The target is a PqqD family protein from Desulfatirhabdium butyrativorans.

Target sequence: MLPFGRRRSATSPVMTRQQALSCVPVKVPSVQATRSESQTVVISYVEPLHPVLSAIRRTFGKAPEGRIRKLELDAMGTSVWDWIDGVATVADLAVRFTERYGVLRQEAELSVSQFLRELGKRGIILLQVPNPLKDPSHGHSE

Starting nanobody, numbered sequentially along its chain: QVQLQESGGGLVQAGGSLRLSCAASGSSLSDAAAGWYRQAPGKQREFVAISLPGGTAYAGSVKGRFTISRDNAKNTVYLQMNSLEPEDTAVYYCNVYREWFIYWGQGTQVTVSA

A model of the two together, with the target as the first chain:
Amino acid sequence: MLPFGRRRSATSPVMTRQQALSCVPVKVPSVQATRSESQTVVISYVEPLHPVLSAIRRTFGKAPEGRIRKLELDAMGTSVWDWIDGVATVADLAVRFTERYGVLRQEAELSVSQFLRELGKRGIILLQVPNPLKDPSHGHSE
Amino acid sequence: QVQLQESGGGLVQAGGSLRLSCAASGSSLSDAAAGWYRQAPGKQREFVAISLPGGTAYAGSVKGRFTISRDNAKNTVYLQMNSLEPEDTAVYYCNVYREWFIYWGQGTQVTVSA
């Protein structure tokens, strides 16, 4: 089971927290999710040698590489999972998390980011990095 | 930080050919998935082609006319577009999947005149 907010990684992130906050998570289409009787989400995914490439291969009809695994989310993780809609940014999810659970904004940003990182490492989600030229709200800044 | 730069777009007559290039910096493409998408005015972005370490895939509308390839030494992905039709008119975007991130280029305009 992947308890929300209980495990913190000591390794350096691939992307800074601020950069990750502007990304948009999307669910990998080949990943299956069901509900337990306790209303938590159970995710079935392939645990491959290269999770992202295997998830991409499955999306385009290629044979899966790796073992099938199940991951049960806790109540908070289930909420965040349900909010992933391909439009909301990580920051949007964190704001929603503060409204739902009454935690501080910084704590929500860390917890949501860590949760999404753990899903991403397993090939369950992808994070779309904003392109400055495509974002009409992008200002003149380096 | 991964950055992608597309080039090779332009105006071409129906039946013509163009070759798009997508140069990547900040990360090697040798073990990454990279692809092309396009967006015509008033339409949603649609898949065109993808190159994976284990093979390629194409949208049905371009299969047999378009070829994706890569040159890992130049860290570049190409899209050779032959037998172009006016319906291929769109902004073409390259993307790269690295770890759990999707990086996008700025896009290059392709216009096919009748």
């Amino acid at each position: 089971m992947l308890p929300f907010g209980r495990r913190r990684s000591a390794t350096s992130p691939v992307m800074t927290r601020q950069q990750a906050l502007s990304c948009v998570p999307v669910k990998v289409p080949s990943v299956q999710a069901t509900r337990s009787e306790s209303q938590t989400v159970v995710i079935s995914y392939v645990e491959p040698l290269h999770p992202v490439l295997s998830a991409i291969r499955r999306t385009f009809g290629k044979a899966p590489e790796g073992r099938i695994r199940k991951l049960e989310l806790d109540a908070m993780g289930t909420s965040v999972w349900d909010w992933i809609d391909g439009v909301a940014t990580v920051a949007d999810l964190a704001v929603r998390f503060t409204e739902r659970y009454g935690v501080l904004r910084q704590e929500a940003e860390l917890s949501v980011s860590q949760f999404l990182r753990e899903l991403g490492k397993r090939g369950i989600i992808l994070l779309q990095v904003p392109n400055p030229l495509k974002d009409p709200s992008h200002g003149h800044s380096e | 930080q991964v950055q992608l730069q597309e080039s090779g777009g332009g105006l071409v007559q129906a039946g013509g050919s163009l070759r798009l290039s997508c140069a990547a910096s900040g990360s090697s493409l040798s073990d990454a998935a990279a692809g092309w998408y396009r967006q015509a005015p008033g339409k949603q972005r649609e898949f065109v082609a993808i190159s994976l370490p284990g093979g390629t895939a194409y949208a049905g509308s371009v299969k047999g006319r378009f070829t994706i390839s890569r040159d890992n030494a130049k860290n570049t992905v190409y899209l050779q577009m032959n037998s172009l039709e006016p319906e291929d008119t769109a902004v073409y975007y390259c993307n790269v999947y690295r770890e759990w991130f999707i990086y996008w280029g700025q896009g290059t305009q392709v216009t096919v005149s009748a």

All structures and binding effects described here are computational predictions, with no experimental measurements behind them.

## Step 1: Positions 101 and 102

With p.Phe101Ile and p.Ile102Tyr, the nanobody scores far below the baseline, the starting design, and has no reliable pose. In the baseline's CDR3 loop, Phe101 rests against target Val14, Met15, Leu127 and Val129. Its neighbor Ile102 contacts target Leu126 and Gln128 and makes backbone hydrogen bonds with Leu127 and Val129. Losing one ring or adding the other could upset this fit.

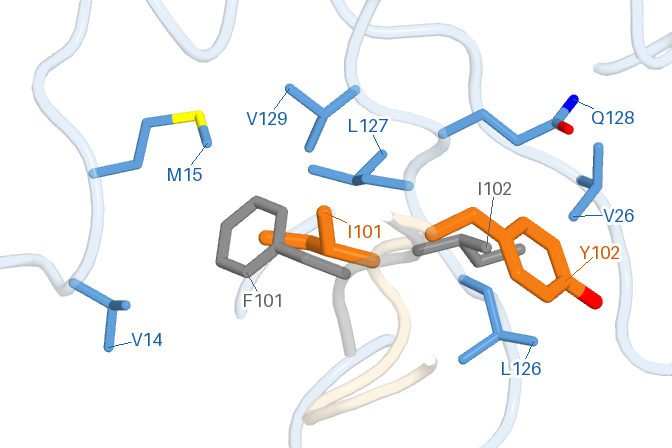
The p.Phe101Ile and p.Ile102Tyr swaps overlaid on the baseline pose near target Met15 and Leu126 to Val129, with old side chains gray, new ones orange and target residues blue. These views use one predicted model apiece and draw its polar contacts as dashes; only those that persist from model to model count as bonds in the text.

## Step 2: Lysine and asparagine

Pairing p.Trp100Lys with p.Ile102Asn makes predicted binding far weaker. Binder Trp100 lies against target Arg117, Gly120, Lys121 and Leu127, sharing a backbone hydrogen bond with the last. The variant's placement is uncertain, but lysine may be repelled by those positive neighbors, while asparagine gives up hydrophobic surface.

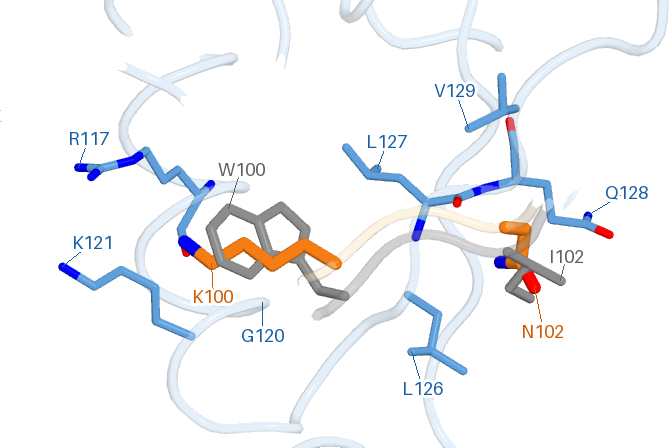
Overlay of p.Trp100Lys and p.Ile102Asn on the baseline pose, near target Arg117, Lys121 and Leu126.

## Step 3: Proline and histidine

The swaps p.Ile50Pro and p.Ile102His score far below the baseline, with no convincing complex. Binder Ile50, in CDR2, originally contacts target Phe60. Proline could distort the backbone there, and histidine's polar ring may fit poorly beside target Leu126.

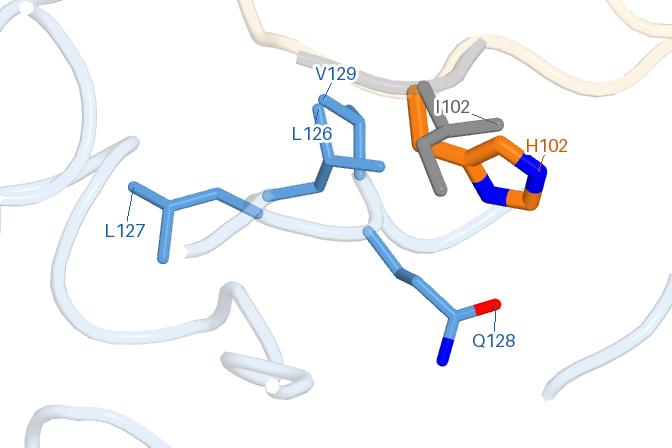
The p.Ile102His swap superposed on the baseline pose, beside target Leu126 to Val129.

## Step 4: Threonine and arginine

After p.Asp31Thr and p.Phe101Arg, predicted binding is much weaker and the pose unresolved. Binder Asp31, in CDR1, only grazes target Leu53. The likelier cause is arginine, which brings a charge to the hydrophobic patch around target Met15 and Leu127.

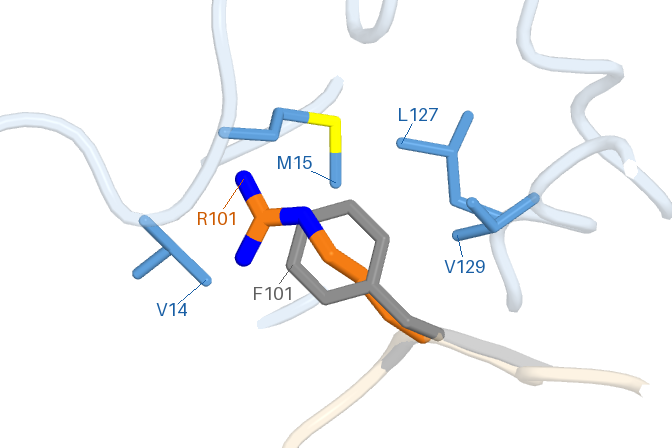
A view of p.Phe101Arg with target Val14, Met15, Leu127 and Val129.

## Step 5: Positions 32 and 100 to 102

Combining p.Ala32Met, p.Trp100Glu, p.Phe101Met and p.Ile102His scores far below the baseline. Binder Ala32 hardly reaches target Leu53, but the other swaps replace central packing residues. Glutamate might seem suited to target Arg117 and Lys121, yet no dependable pose emerges, perhaps because so much nonpolar surface is lost.

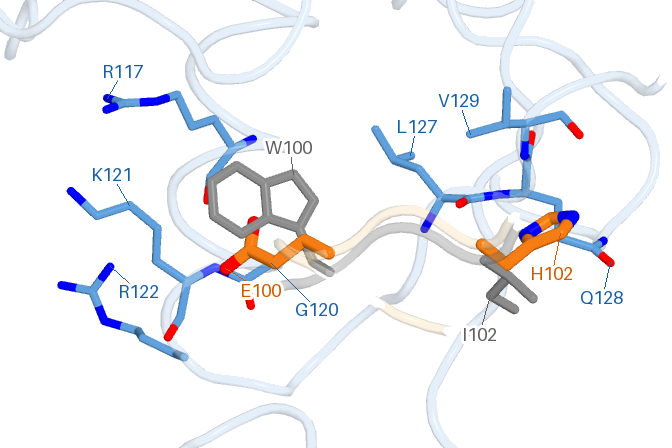
Overlay of p.Trp100Glu and p.Ile102His on the baseline pose, with target Arg117, Lys121 and Gln128.

## Step 6: Positions 32, 97, 101 and 103

Predicted binding is far weaker with p.Ala32Leu, p.Tyr97Lys, p.Phe101Trp and p.Tyr103Leu. In the baseline, binder Tyr97 leans on target Ile56 and Leu126, and binder Tyr103 on target Val129. Lysine is a poor chemical match for such partners, and tryptophan may be too large at 101, though no firm pose confirms either idea.

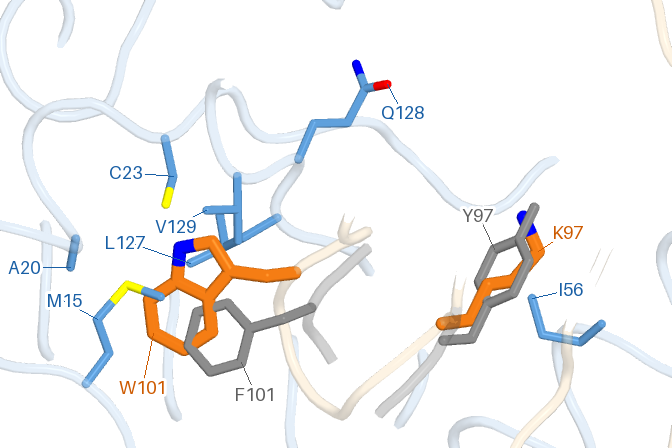
The p.Phe101Trp and p.Tyr97Lys swaps placed on the baseline pose, near target Met15, Cys23 and Ile56.

## Step 7: Positions 97 and 99

The variant carrying p.Tyr97Met and p.Glu99Trp scores far below the baseline and cannot be placed with confidence. Binder Glu99 only brushes target Val14, Val52 and Leu126. Tryptophan may crowd that edge, or methionine may fail to replace the ring against target Ile56.

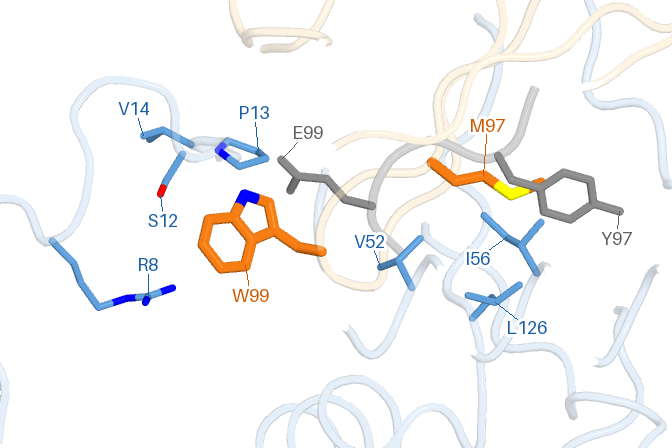
A view of p.Glu99Trp and p.Tyr97Met among target Val14, Val52, Ile56 and Leu126.

## Step 8: CDR1 and position 100

Together, p.Leu29Ile, p.Ala32Tyr, p.Ala33Pro and p.Trp100Leu score about level with the baseline, which stays in place. The CDR1 positions had faint contacts at most and now have no lasting ones. Binder Leu100 loses target Lys121 but keeps Arg117, Gly120 and Leu127, backbone hydrogen bond included. A smaller hydrophobic side chain can apparently serve here.

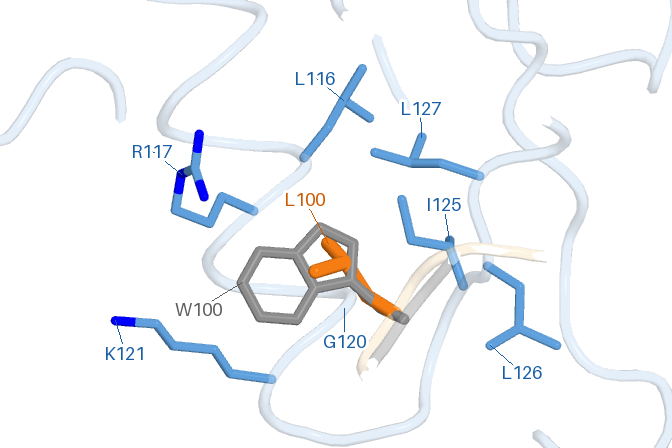
The p.Trp100Leu swap beside target Arg117, Gly120, Lys121 and Leu127.

## Step 9: Positions 54 and 102

With p.Gly54Thr and p.Ile102Tyr, predicted binding is far weaker and no trustworthy pose remains. Binder Gly54 has only a glancing contact with target Arg57. Tyr102 also appeared in step 1, suggesting that its bulk hinders backbone pairing with the target, although it is not tested alone.

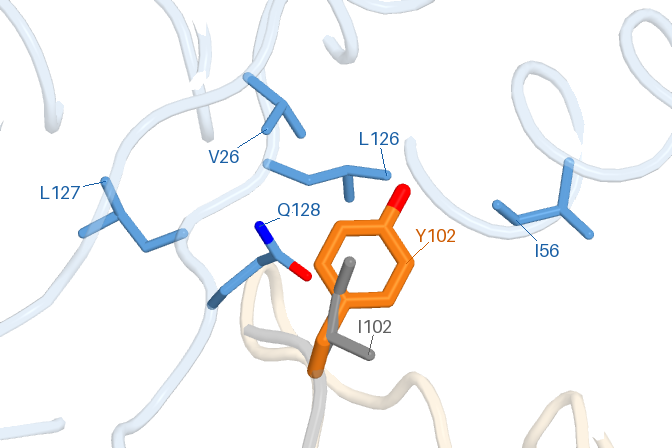
Overlay of p.Ile102Tyr on the baseline pose, near target Val26, Leu126 and Gln128.

## Step 10: CDR2 and CDR3

The set p.Pro53Asp, p.Thr56Pro, p.Phe101Leu and p.Tyr103Asn scores far below the baseline, without a settled pose. Binder Pro53 had contacted target Leu53, and binder Thr56 had a backbone hydrogen bond to target Lys62. These swaps put both at risk while removing the rings beside target Val129, so the cause is ambiguous.

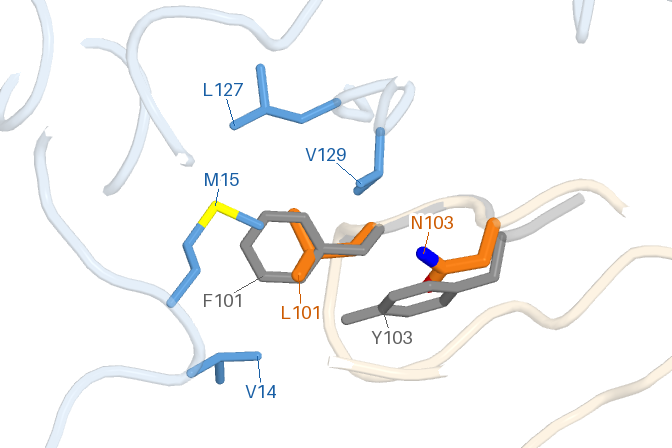
A view of p.Phe101Leu and p.Tyr103Asn with target Val14, Met15, Leu127 and Val129.

## Step 11: Rings at 100 and 101

Predicted binding is stronger with p.Trp100Phe and p.Phe101Tyr, and this variant becomes the baseline. Binder Phe100 preserves the contacts tryptophan made, including the backbone hydrogen bond. Binder Tyr101 keeps target Met15, Leu127 and Val129 while trading Val14 for Cys23. Six-membered rings seem to fit both sites, but the gain belongs to the pair.

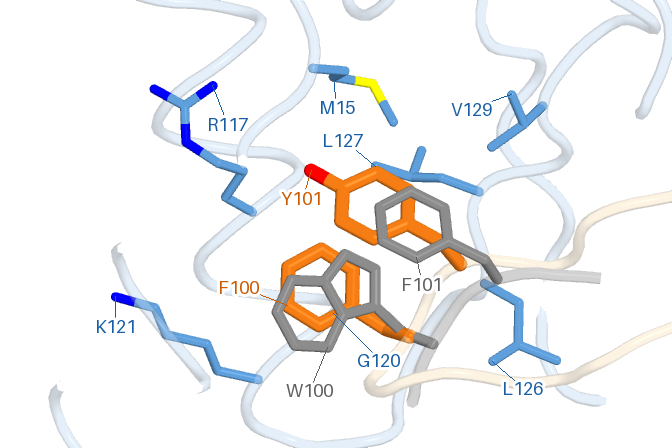
The p.Trp100Phe and p.Phe101Tyr swaps among target Met15, Arg117, Lys121 and Leu127.

## Step 12: Positions 100 to 103

Introducing p.Phe100Glu, p.Tyr101Val, p.Ile102Tyr and p.Tyr103Leu scores far below the new baseline and leaves the pose in doubt. The rings that covered target Gly120, Met15 and Val129 are gone, and a bulky one arrives beside target Leu126. Any of these changes could disrupt the packing.

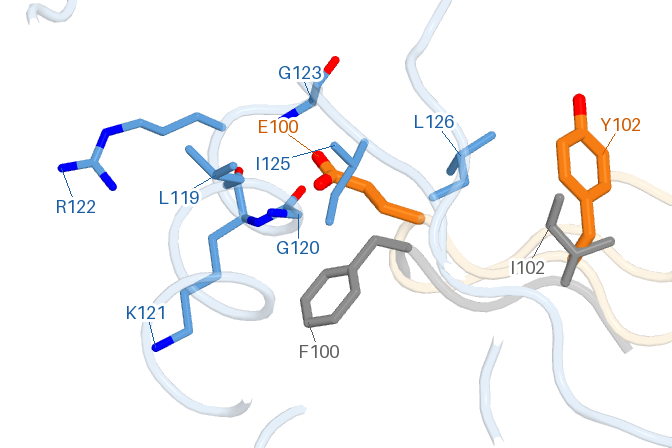
Overlay of p.Phe100Glu and p.Ile102Tyr on the baseline pose, near target Gly120, Lys121 and Leu126.

## Step 13: Positions 33, 54, 57 and 102

The combination of p.Ala33Pro, p.Gly54Asp, p.Ala57Ile and p.Ile102Val scores above the baseline and replaces it. Binder positions 33, 54 and 57 have no persistent target contact before or after. Val102, branched like isoleucine but smaller, retains the packing against target Leu126 and Gln128 and the backbone hydrogen bonds. Elsewhere, binder Gln1 gains a hydrogen bond to target Gln19. The contacts do not reveal which swap helps.

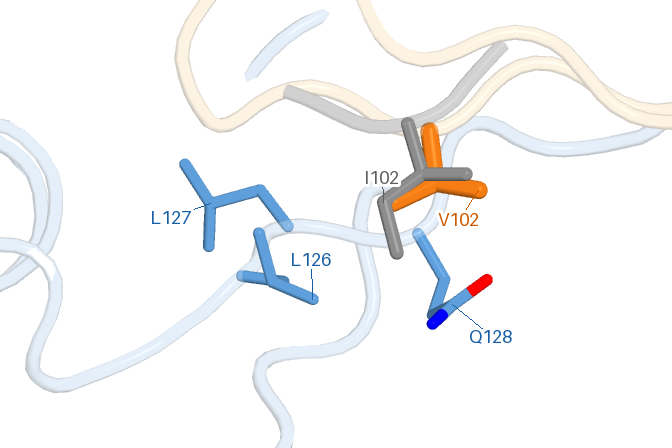
The p.Ile102Val swap beside target Leu126, Leu127 and Gln128.

## Step 14: Leucine, valine, isoleucine and tryptophan

Predicted binding becomes far weaker with p.Phe100Leu, p.Tyr101Val, p.Val102Ile and p.Tyr103Trp, and no pose is reliable. Leu100 and Ile102 were each tolerated earlier. Suspicion therefore falls on the loss of the ring at 101 or the larger ring at 103, both positions that contact target Met15 and Val129 in the baseline.

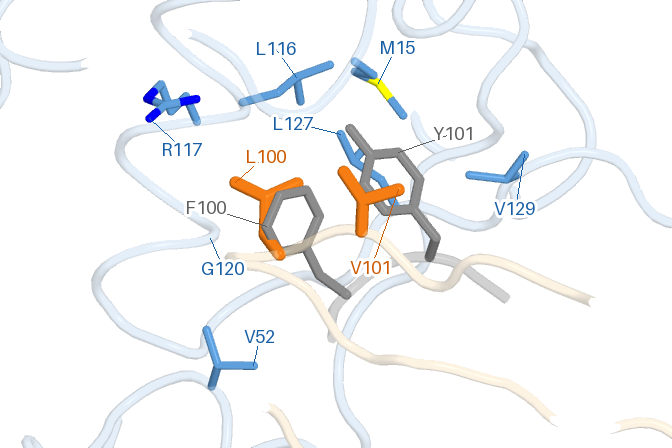
A view of p.Phe100Leu and p.Tyr101Val with target Met15, Arg117, Leu127 and Val129.

## Step 15: Positions 99 to 102

The swaps p.Glu99Val, p.Phe100Met, p.Tyr101Leu and p.Val102Met score far below the baseline, with no clear placement. Binder Glu99 merely skims target Val14, whereas the others grip the target around Leu126 and Leu127. All the replacements are hydrophobic, which suggests that shape matters as well as nonpolar character.

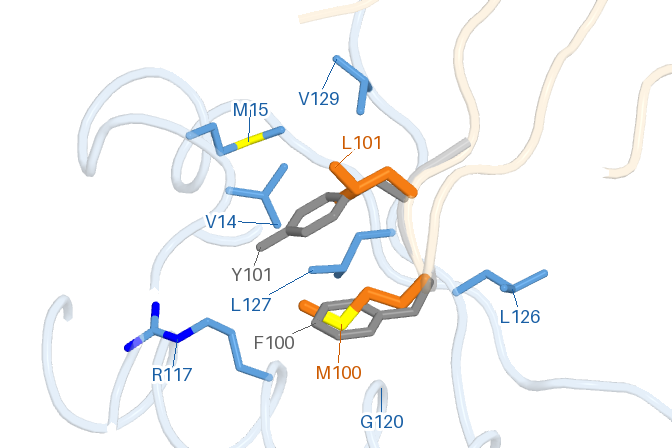
Overlay of p.Phe100Met and p.Tyr101Leu on the baseline pose, near target Met15, Arg117 and Leu127.

## Step 16: Positions 99 to 101 and 103

With p.Glu99Asn, p.Phe100Tyr, p.Tyr101Ala and p.Tyr103Leu, predicted binding is far weaker. Binder Asn99 grazes target Val52 instead of Val14, and binder Tyr100 keeps its backbone hydrogen bond but loses target Lys121. Binder Ala101 gives up target Met15 and Cys23 and scarcely reaches Leu127 and Val129. Binder Leu103 also loses Met15, and the bond from binder Gln1 to target Gln19 disappears. Uncovering the hydrophobic patch plausibly explains much of the drop.

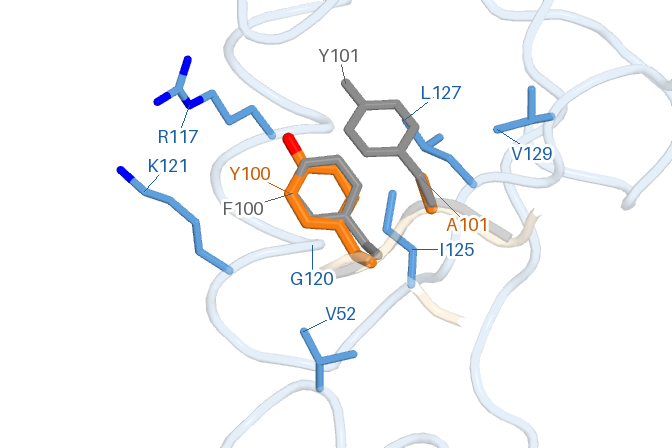
The p.Phe100Tyr and p.Tyr101Ala swaps, with the old binder laid onto the new pose, near target Arg117, Leu127 and Val129.

## What the target wants

The best design comes from step 13 and carries p.Ala33Pro, p.Gly54Asp, p.Ala57Ile, p.Trp100Phe, p.Phe101Tyr and p.Ile102Val. It scores above the start, with a moderately confident predicted interface.

Final sequence: QVQLQESGGGLVQAGGSLRLSCAASGSSLSDAPAGWYRQAPGKQREFVAISLPDGTIYAGSVKGRFTISRDNAKNTVYLQMNSLEPEDTAVYYCNVYREFYVYWGQGTQVTVSA

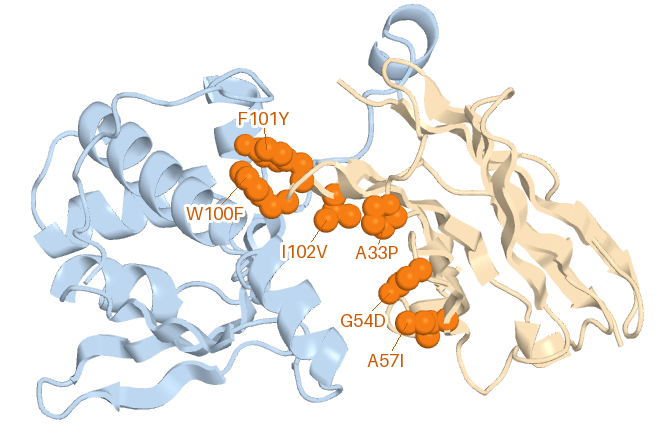
The final complex, with the target pale blue, the binder pale orange and side chains that differ from the start as orange spheres.

The predictions favor an interface carried by binder positions 100 to 103, whose backbone pairs with the target's Leu127 to Val129 stretch. Binder Gln1 and Trp104 add hydrogen bonds to target Gln19 and Gln128, while the starting CDR2 contacts do not persist.

Position 100 suits a hydrophobic side chain against target Arg117, Gly120 and Lys121, with phenylalanine in the best design. Position 101 favors tyrosine or phenylalanine over target Met15, Leu127 and Val129. Position 102 favors compact, branched valine or isoleucine, and position 103 is best left as tyrosine.

The predictions argue against charges at 100 or 101, losing the six-membered ring's shape at 101, bulky or polar residues at 102, and replacing binder Tyr97. Because every step combines swaps, each of these preferences is an inference.